# Minibinder variants against the putative pre-16S rRNA nuclease of Bacillus subtilis

Target sequence: MRILGLDLGTKTLGVALSDEMGWTAQGIETIKINEAEGDYGLSRLSELIKDYTIDKIVLGFPKNMNGTVGPRGEASQTFAKVLETTYNVPVVLWDERLTTMAAEKMLIAADVSRQKRKKVIDKMAAVMILQGYLDSLN

Starting binder: SPPRFTRDDLDWSEPLFVGLLKHAAETKRELDASSDGEERELLRAILAEFRMLARILARIIAEIRAQ

Predicted starting complex, target first:
Amino acid sequence: MRILGLDLGTKTLGVALSDEMGWTAQGIETIKINEAEGDYGLSRLSELIKDYTIDKIVLGFPKNMNGTVGPRGEASQTFAKVLETTYNVPVVLWDERLTTMAAEKMLIAADVSRQKRKKVIDKMAAVMILQGYLDSLN
Amino acid sequence: SPPRFTRDDLDWSEPLFVGLLKHAAETKRELDASSDGEERELLRAILAEFRMLARILARIIAEIRAQ
């Protein structure tokens, strides 16, 4: 039984999966999508997870830094409902602001260029979301 | 399928890991020296984030080096 972690962007869907014990998050794939055309990559996602039993989905919840919900947060709320209907499991929205800010600060301190920082954060986002959730359970 | 991380990713992941360990240690020292309850709660949350990110990076680095 596994927990699925997702990071919804406009052009990508980041995918992470827990181990069987629910301790450790592992990045699986970044799926190309097109949110503007209603393509959320669900066909590919279903293919990636077909051999696992998923108990729960954790979806990143991008709020504004002042705590309010903007367009990206609203997109995530809508996507959470689609995921619940499609996979028939609970979906948890997970606030990633502190984790993302900490990662960005450290990449700046390590002298990583702005363009590379974005690529690194995007590659790690689903894992950071899922691992943050898993840690909260202990 | 191809791995999500390759040896090129060591250029950013290793310095980030070292920096995270350093900042976690600094945050721990600040927490140990603090007597204000609200400050202590904030420092615990920050420390937990640095430690979590370090665990993620350690796993990524180990994965790359096993290739």

All structures and binding effects here are computed predictions, not measurements.

## Round 1

Problem: The starting binder is the first template, the design to beat. What does Arg4Leu do in its N-terminal loop?

Solution: It is expected to enhance affinity greatly, and the variant becomes the template. Leucine keeps arginine's packing against target Gly27, Ile28 and Glu29 but loses the hydrogen bonds to Lys123. Binder Phe5 reaches target Met124, and binder Asp11 pairs with target Lys116. A compact nonpolar side chain may seat the loop better on this strand.

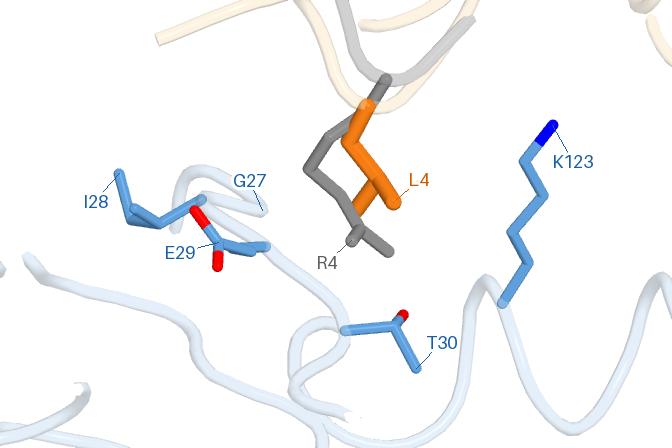
Arg4Leu, with the old side chain gray, the new one orange, and target residues including Gly27, Ile28, Glu29 and Lys123 blue. These views use one predicted model apiece and draw its polar contacts as dashes; the text follows the consensus of the predictions, so the two can differ.

## Round 2

Problem: How does Trp12Ile, in the first helix, fare?

Solution: It ranks about level, so the template stays. Isoleucine retains target Lys116 and Val120 and trades Met124 for Val112 and Arg117. The large aromatic ring appears replaceable.

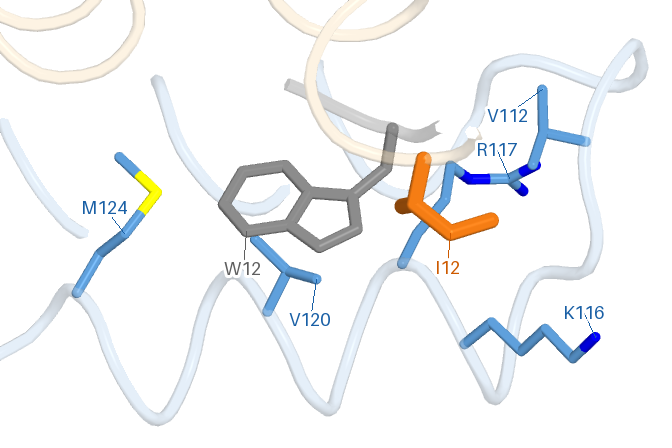
Trp12Ile beside target Val112, Lys116, Arg117, Val120 and Met124.

## Round 3

Problem: What if Trp12Gly removes that side chain entirely?

Solution: The replacement is predicted to be harmless but is not kept. Glycine only grazes target Lys116, Arg117 and Val120, while binder His23 and Phe50 shift from target Met106 to Lys105. Tryptophan's packing seems to bring little net benefit.

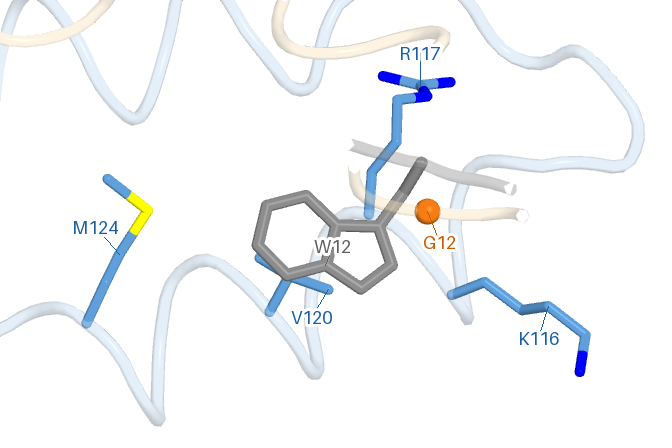
Trp12Gly beside target Lys116, Arg117, Val120 and Met124.

## Round 4

Problem: Trp12Val/Met52His/Leu53Ile/Ile56Leu alters both helices. How does it compare?

Solution: It underperforms in silico and is dropped. Of methionine's target partners, Thr99, Gln131, Gly132 and Asp135, binder His52 keeps only Gln131. Binder Ile53 loses target Thr99, Ala102 and Ala103 while gaining Met106. Binder Val12 packs as isoleucine does, and Leu56 keeps the same partners. Thinner packing at 52 and 53 is a plausible cause, though neither replacement is isolated.

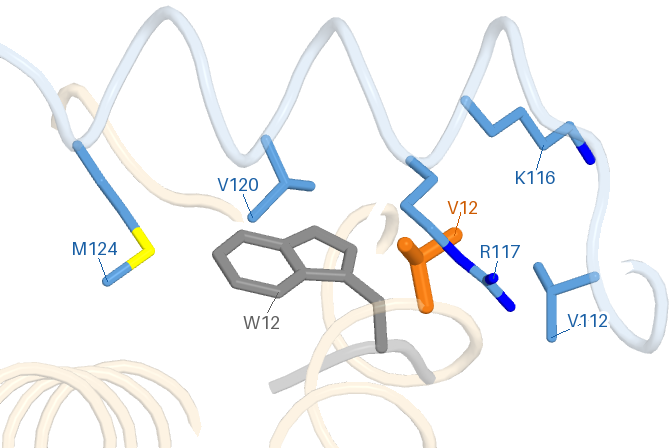
Trp12Val beside target Val112, Lys116, Arg117, Val120 and Met124.

## Round 5

Problem: What is the effect of Asp11Glu/Gly19Ala/Leu53Met?

Solution: The variant ranks slightly higher and becomes the template. Binder Glu11 preserves the salt bridge to target Lys116, and binder Ala19 brushes target Met106, Ala109 and Ala110. Binder Met53 holds target Ala102, Ala103 and Met128 but not Thr99. Glutamate and alanine favor helices more than the residues they replace, which may contribute.

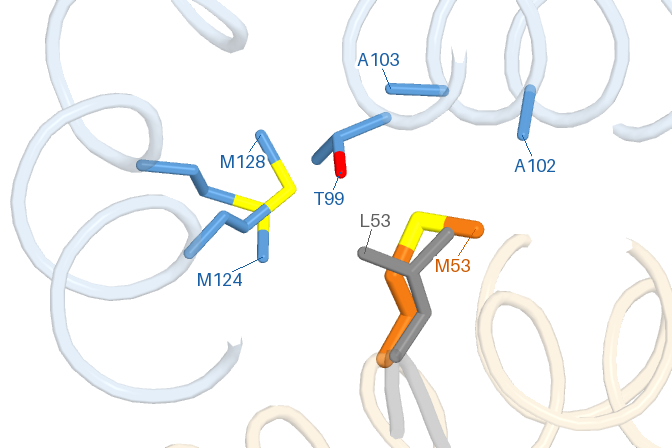
Leu53Met beside target Thr99, Ala102, Ala103, Met124 and Met128.

## Round 6

Problem: Does Leu42Phe, in the second helix, change anything?

Solution: Predicted affinity hardly moves, and the template stands. Neither side chain makes lasting contact with the target here, which probably explains the tie.

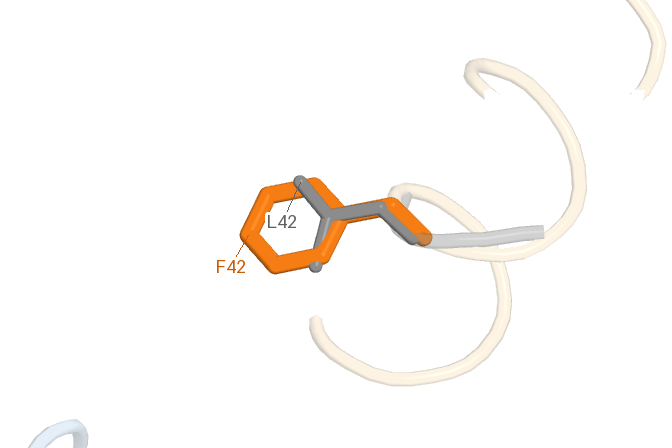
Leu42Phe, with no target residue near enough to draw.

## Round 7

Problem: Where does Leu20Ala/Lys22Ala/Glu49Tyr/Ile56Val rank?

Solution: It ranks lower and is discarded. Binder Ala20 nearly lets go of target Met106. Binder Tyr49 leaves target Leu98 for Ala102 and Met128, and its hydrogen bond moves to the backbone of Thr99. Binder Val56 keeps its partners, and position 22 stays off the interface. The loss cannot be pinned on one replacement.

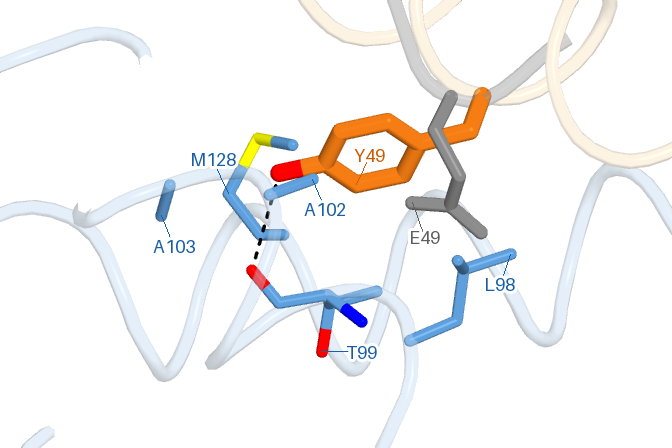
Glu49Tyr beside target Leu98, Thr99, Ala102, Ala103 and Met128.

## Round 8

Problem: What follows from Ser1Tyr/Asp9Trp/Glu49Gln/Arg55Tyr?

Solution: This variant is far less likely to bind, by the model, and is dropped. It cannot be placed reliably on the target, so its contacts are unknown. In the template, binder Asp9 and Arg55 form salt bridges with target Lys123 and Asp135, respectively. Neutral aromatics cannot do that, which may matter, though positions 1 and 49 change too.

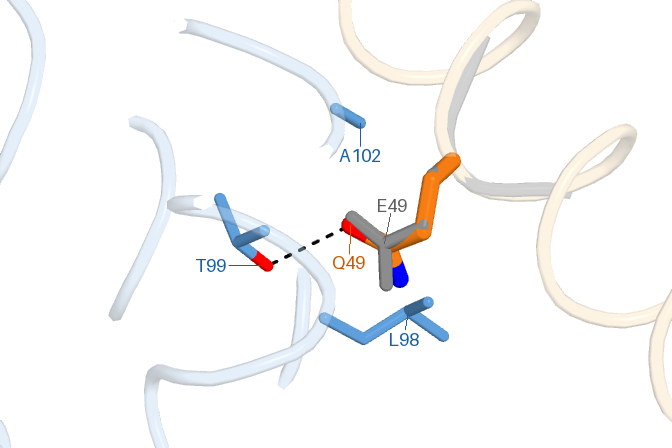
Glu49Gln with target Leu98, Thr99 and Ala102.

## Round 9

Problem: Ile46Leu moves a side-chain branch in the second helix. What happens?

Solution: The two designs rank alike, and the template is retained. Isoleucine has no stable target contact and leucine merely skims target Leu98, suggesting a peripheral position.

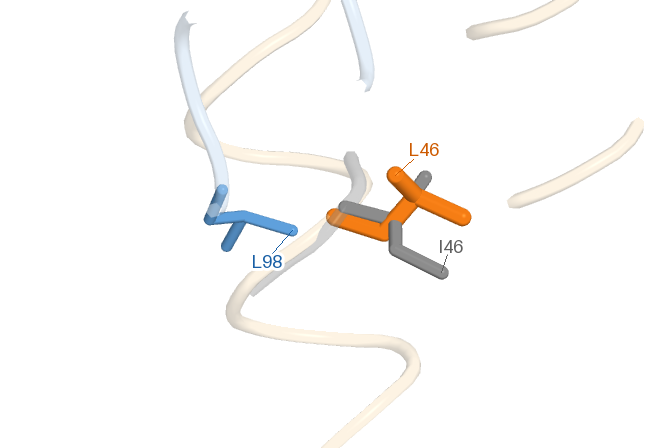
Ile46Leu beside target Leu98.

## Round 10

Problem: How does Leu20Ala/His23Tyr/Glu49Tyr/Ile56Val perform?

Solution: It roughly matches the template in silico and is not adopted. Where binder His23 touches only target Met106, tyrosine spans Lys105, Met106 and Ala109. Binder Ala20 holds target Met106, and binder Tyr49 retains target Leu98. The broader packing at 23 may offset the loss seen in round 7, although binder Lys22 is also retained here.

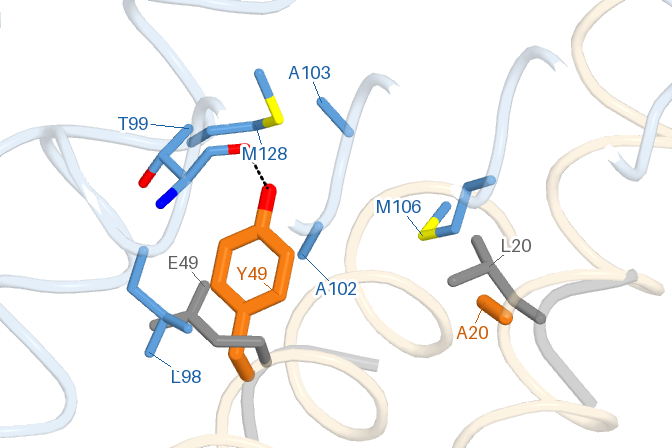
Glu49Tyr/Leu20Ala beside target Leu98, Thr99, Ala102 and Met106.

## Round 11

Problem: What does Ala19Gly/Leu20Ala/Ile46Leu do?

Solution: The set is predicted to be harmless, and the template stays. Binder Gly19 gives up alanine's faint contacts, while Ala20 still rests on target Met106. Binder Leu46 meets target Leu98. Bulk at 19 and 20 appears unnecessary.

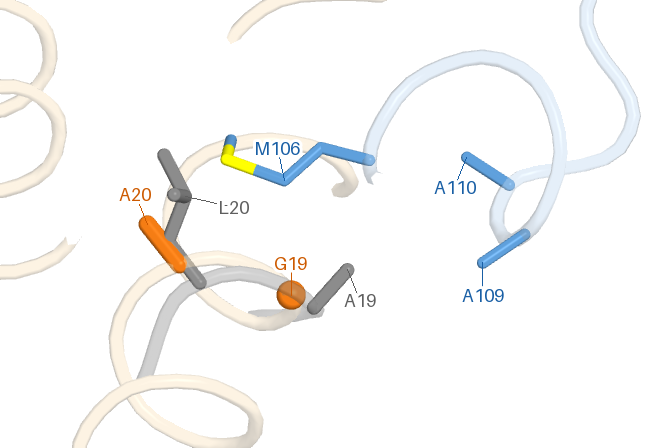
Leu20Ala/Ala19Gly beside target Met106, Ala109 and Ala110.

## Round 12

Problem: Pro15Glu/His23Asn/Glu49Tyr/Met52Arg redistributes charge on both helices. With what result?

Solution: No clear change in affinity is expected, so nothing carries forward. Binder Glu15 takes over Glu11's salt bridge to target Lys116, and binder Arg52 adds one to target Asp135. Binder Asn23 keeps target Met106, while binder Tyr49 loses target Leu98 and the Thr99 hydrogen bond. Gains and losses may cancel.

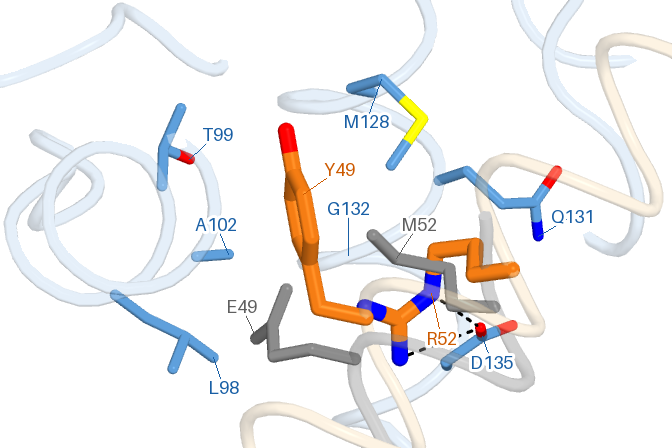
Met52Arg/Glu49Tyr beside target Thr99, Ala102, Met128, Gln131 and Asp135.

## Round 13

Problem: How does the second helix respond to Glu49Leu/Ile56Val/Ile60Val/Glu63Asp?

Solution: The variant ranks about the same and is not kept. Binder Leu49 lies against target Leu98 and Thr99 without a hydrogen bond, so that bond seems dispensable here. Binder Val56 retains target Val127, Met128 and Gln131. Positions 60 and 63 have only marginal contacts to lose.

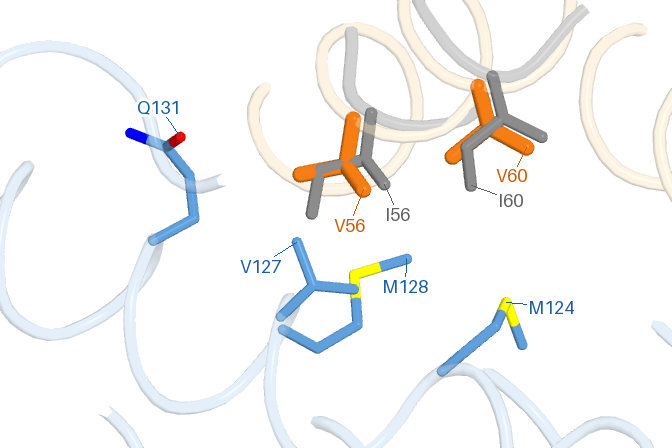
Ile56Val/Ile60Val beside target Met124, Val127, Met128 and Gln131.

## Round 14

Problem: What does Glu49Tyr do alone?

Solution: It is expected to reduce affinity sharply and is rejected. Tyrosine leaves target Leu98, leans on Ala102 and hydrogen-bonds to the backbones of Thr99 and Ala103. Binder Phe50 loses target Ala102 and Met106. The ring may crowd this helix, but Phe50 loses the same contacts in round 13 without penalty, so contacts do not fully explain the drop. Accompanying replacements apparently soften or cancel the cost in rounds 7, 10 and 12.

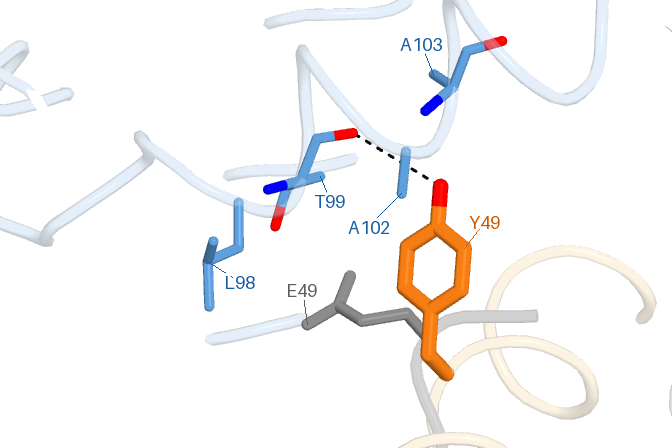
Glu49Tyr beside target Leu98, Thr99, Ala102 and Ala103.

## Round 15

Problem: How does Ile56Leu fare by itself?

Solution: It is predicted to be harmless, leaving the template unchanged. Both isomers cover target Val127, Met128 and Gln131, so branching seems unimportant. This points to the other replacements, or their combination, for the loss in round 4.

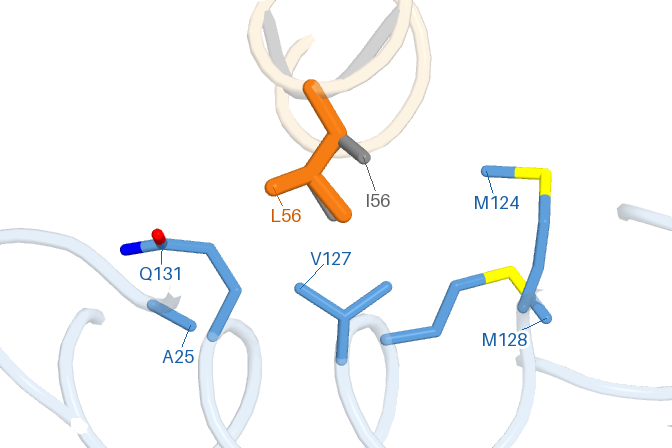
Ile56Leu beside target Met124, Val127, Met128 and Gln131.

## Round 16

Problem: What comes of Trp12Gly/Pro15Glu/Leu20Ala/Leu42Phe?

Solution: It outperforms the template in silico and takes its place. Where binder Pro15 only grazes target Ala110, glutamate hydrogen-bonds to target Ser113 and forms a salt bridge with Arg117. Binder Phe42 now reaches the nonpolar target residues Leu98 and Met101. Binder Gly12 sheds tryptophan's packing, and Ala20 keeps target Met106. Each replacement appears earlier in a variant with no predicted gain, so they may cooperate, perhaps with glycine making room for the first helix to settle.

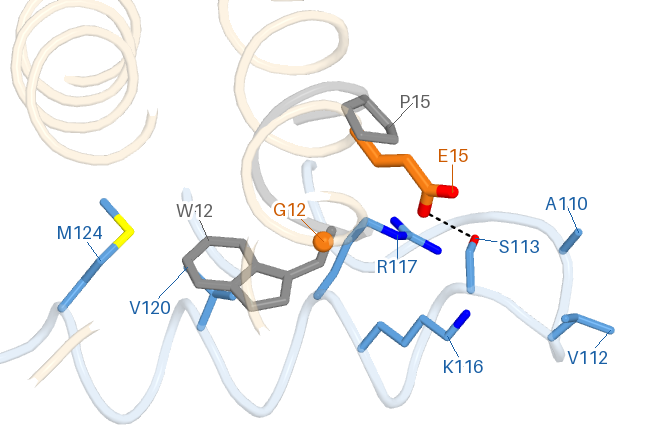
Trp12Gly/Pro15Glu beside target Ser113, Lys116, Arg117 and Val120.

## What the predictions favor

The best design comes from round 16 and ranks far higher than the start. It carries Arg4Leu/Asp11Glu/Trp12Gly/Pro15Glu/Gly19Ala/Leu20Ala/Leu42Phe/Leu53Met.

Final sequence: SPPLFTRDDLEGSEELFVAALKHAAETKRELDASSDGEEREFLRAILAEFRMMARILARIIAEIRAQ

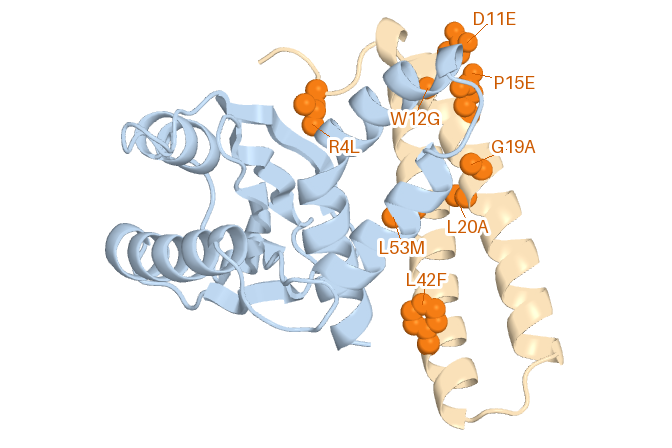
The final complex, with the target pale blue, the binder pale orange, and side chains that differ from the start as orange spheres.

In the binder's loop, the predictions strongly favor leucine over arginine at position 4, against the target strand from Gly27 to Glu29. Along the first helix, they favor a design whose acidic residues at 9, 11 and 15 face target Lys116, Arg117, Lys119 and Lys123, with binder Leu16 packing alongside. Positions 12 and 20 can be small.

On the second helix, binder Phe42, Phe50, Met52, Met53 and Ile56 form a nonpolar face over target Leu98 to Met106 and Met124 to Gln131. Position 56 accepts other aliphatic residues, and 49 takes glutamate or, in one combination, leucine.

The predictions argue against tyrosine at 49, especially alone. With less certainty, because the replacements come in groups, they also disfavor histidine at 52 with isoleucine at 53, and aromatics in place of the binder's salt-bridging Asp9 and Arg55.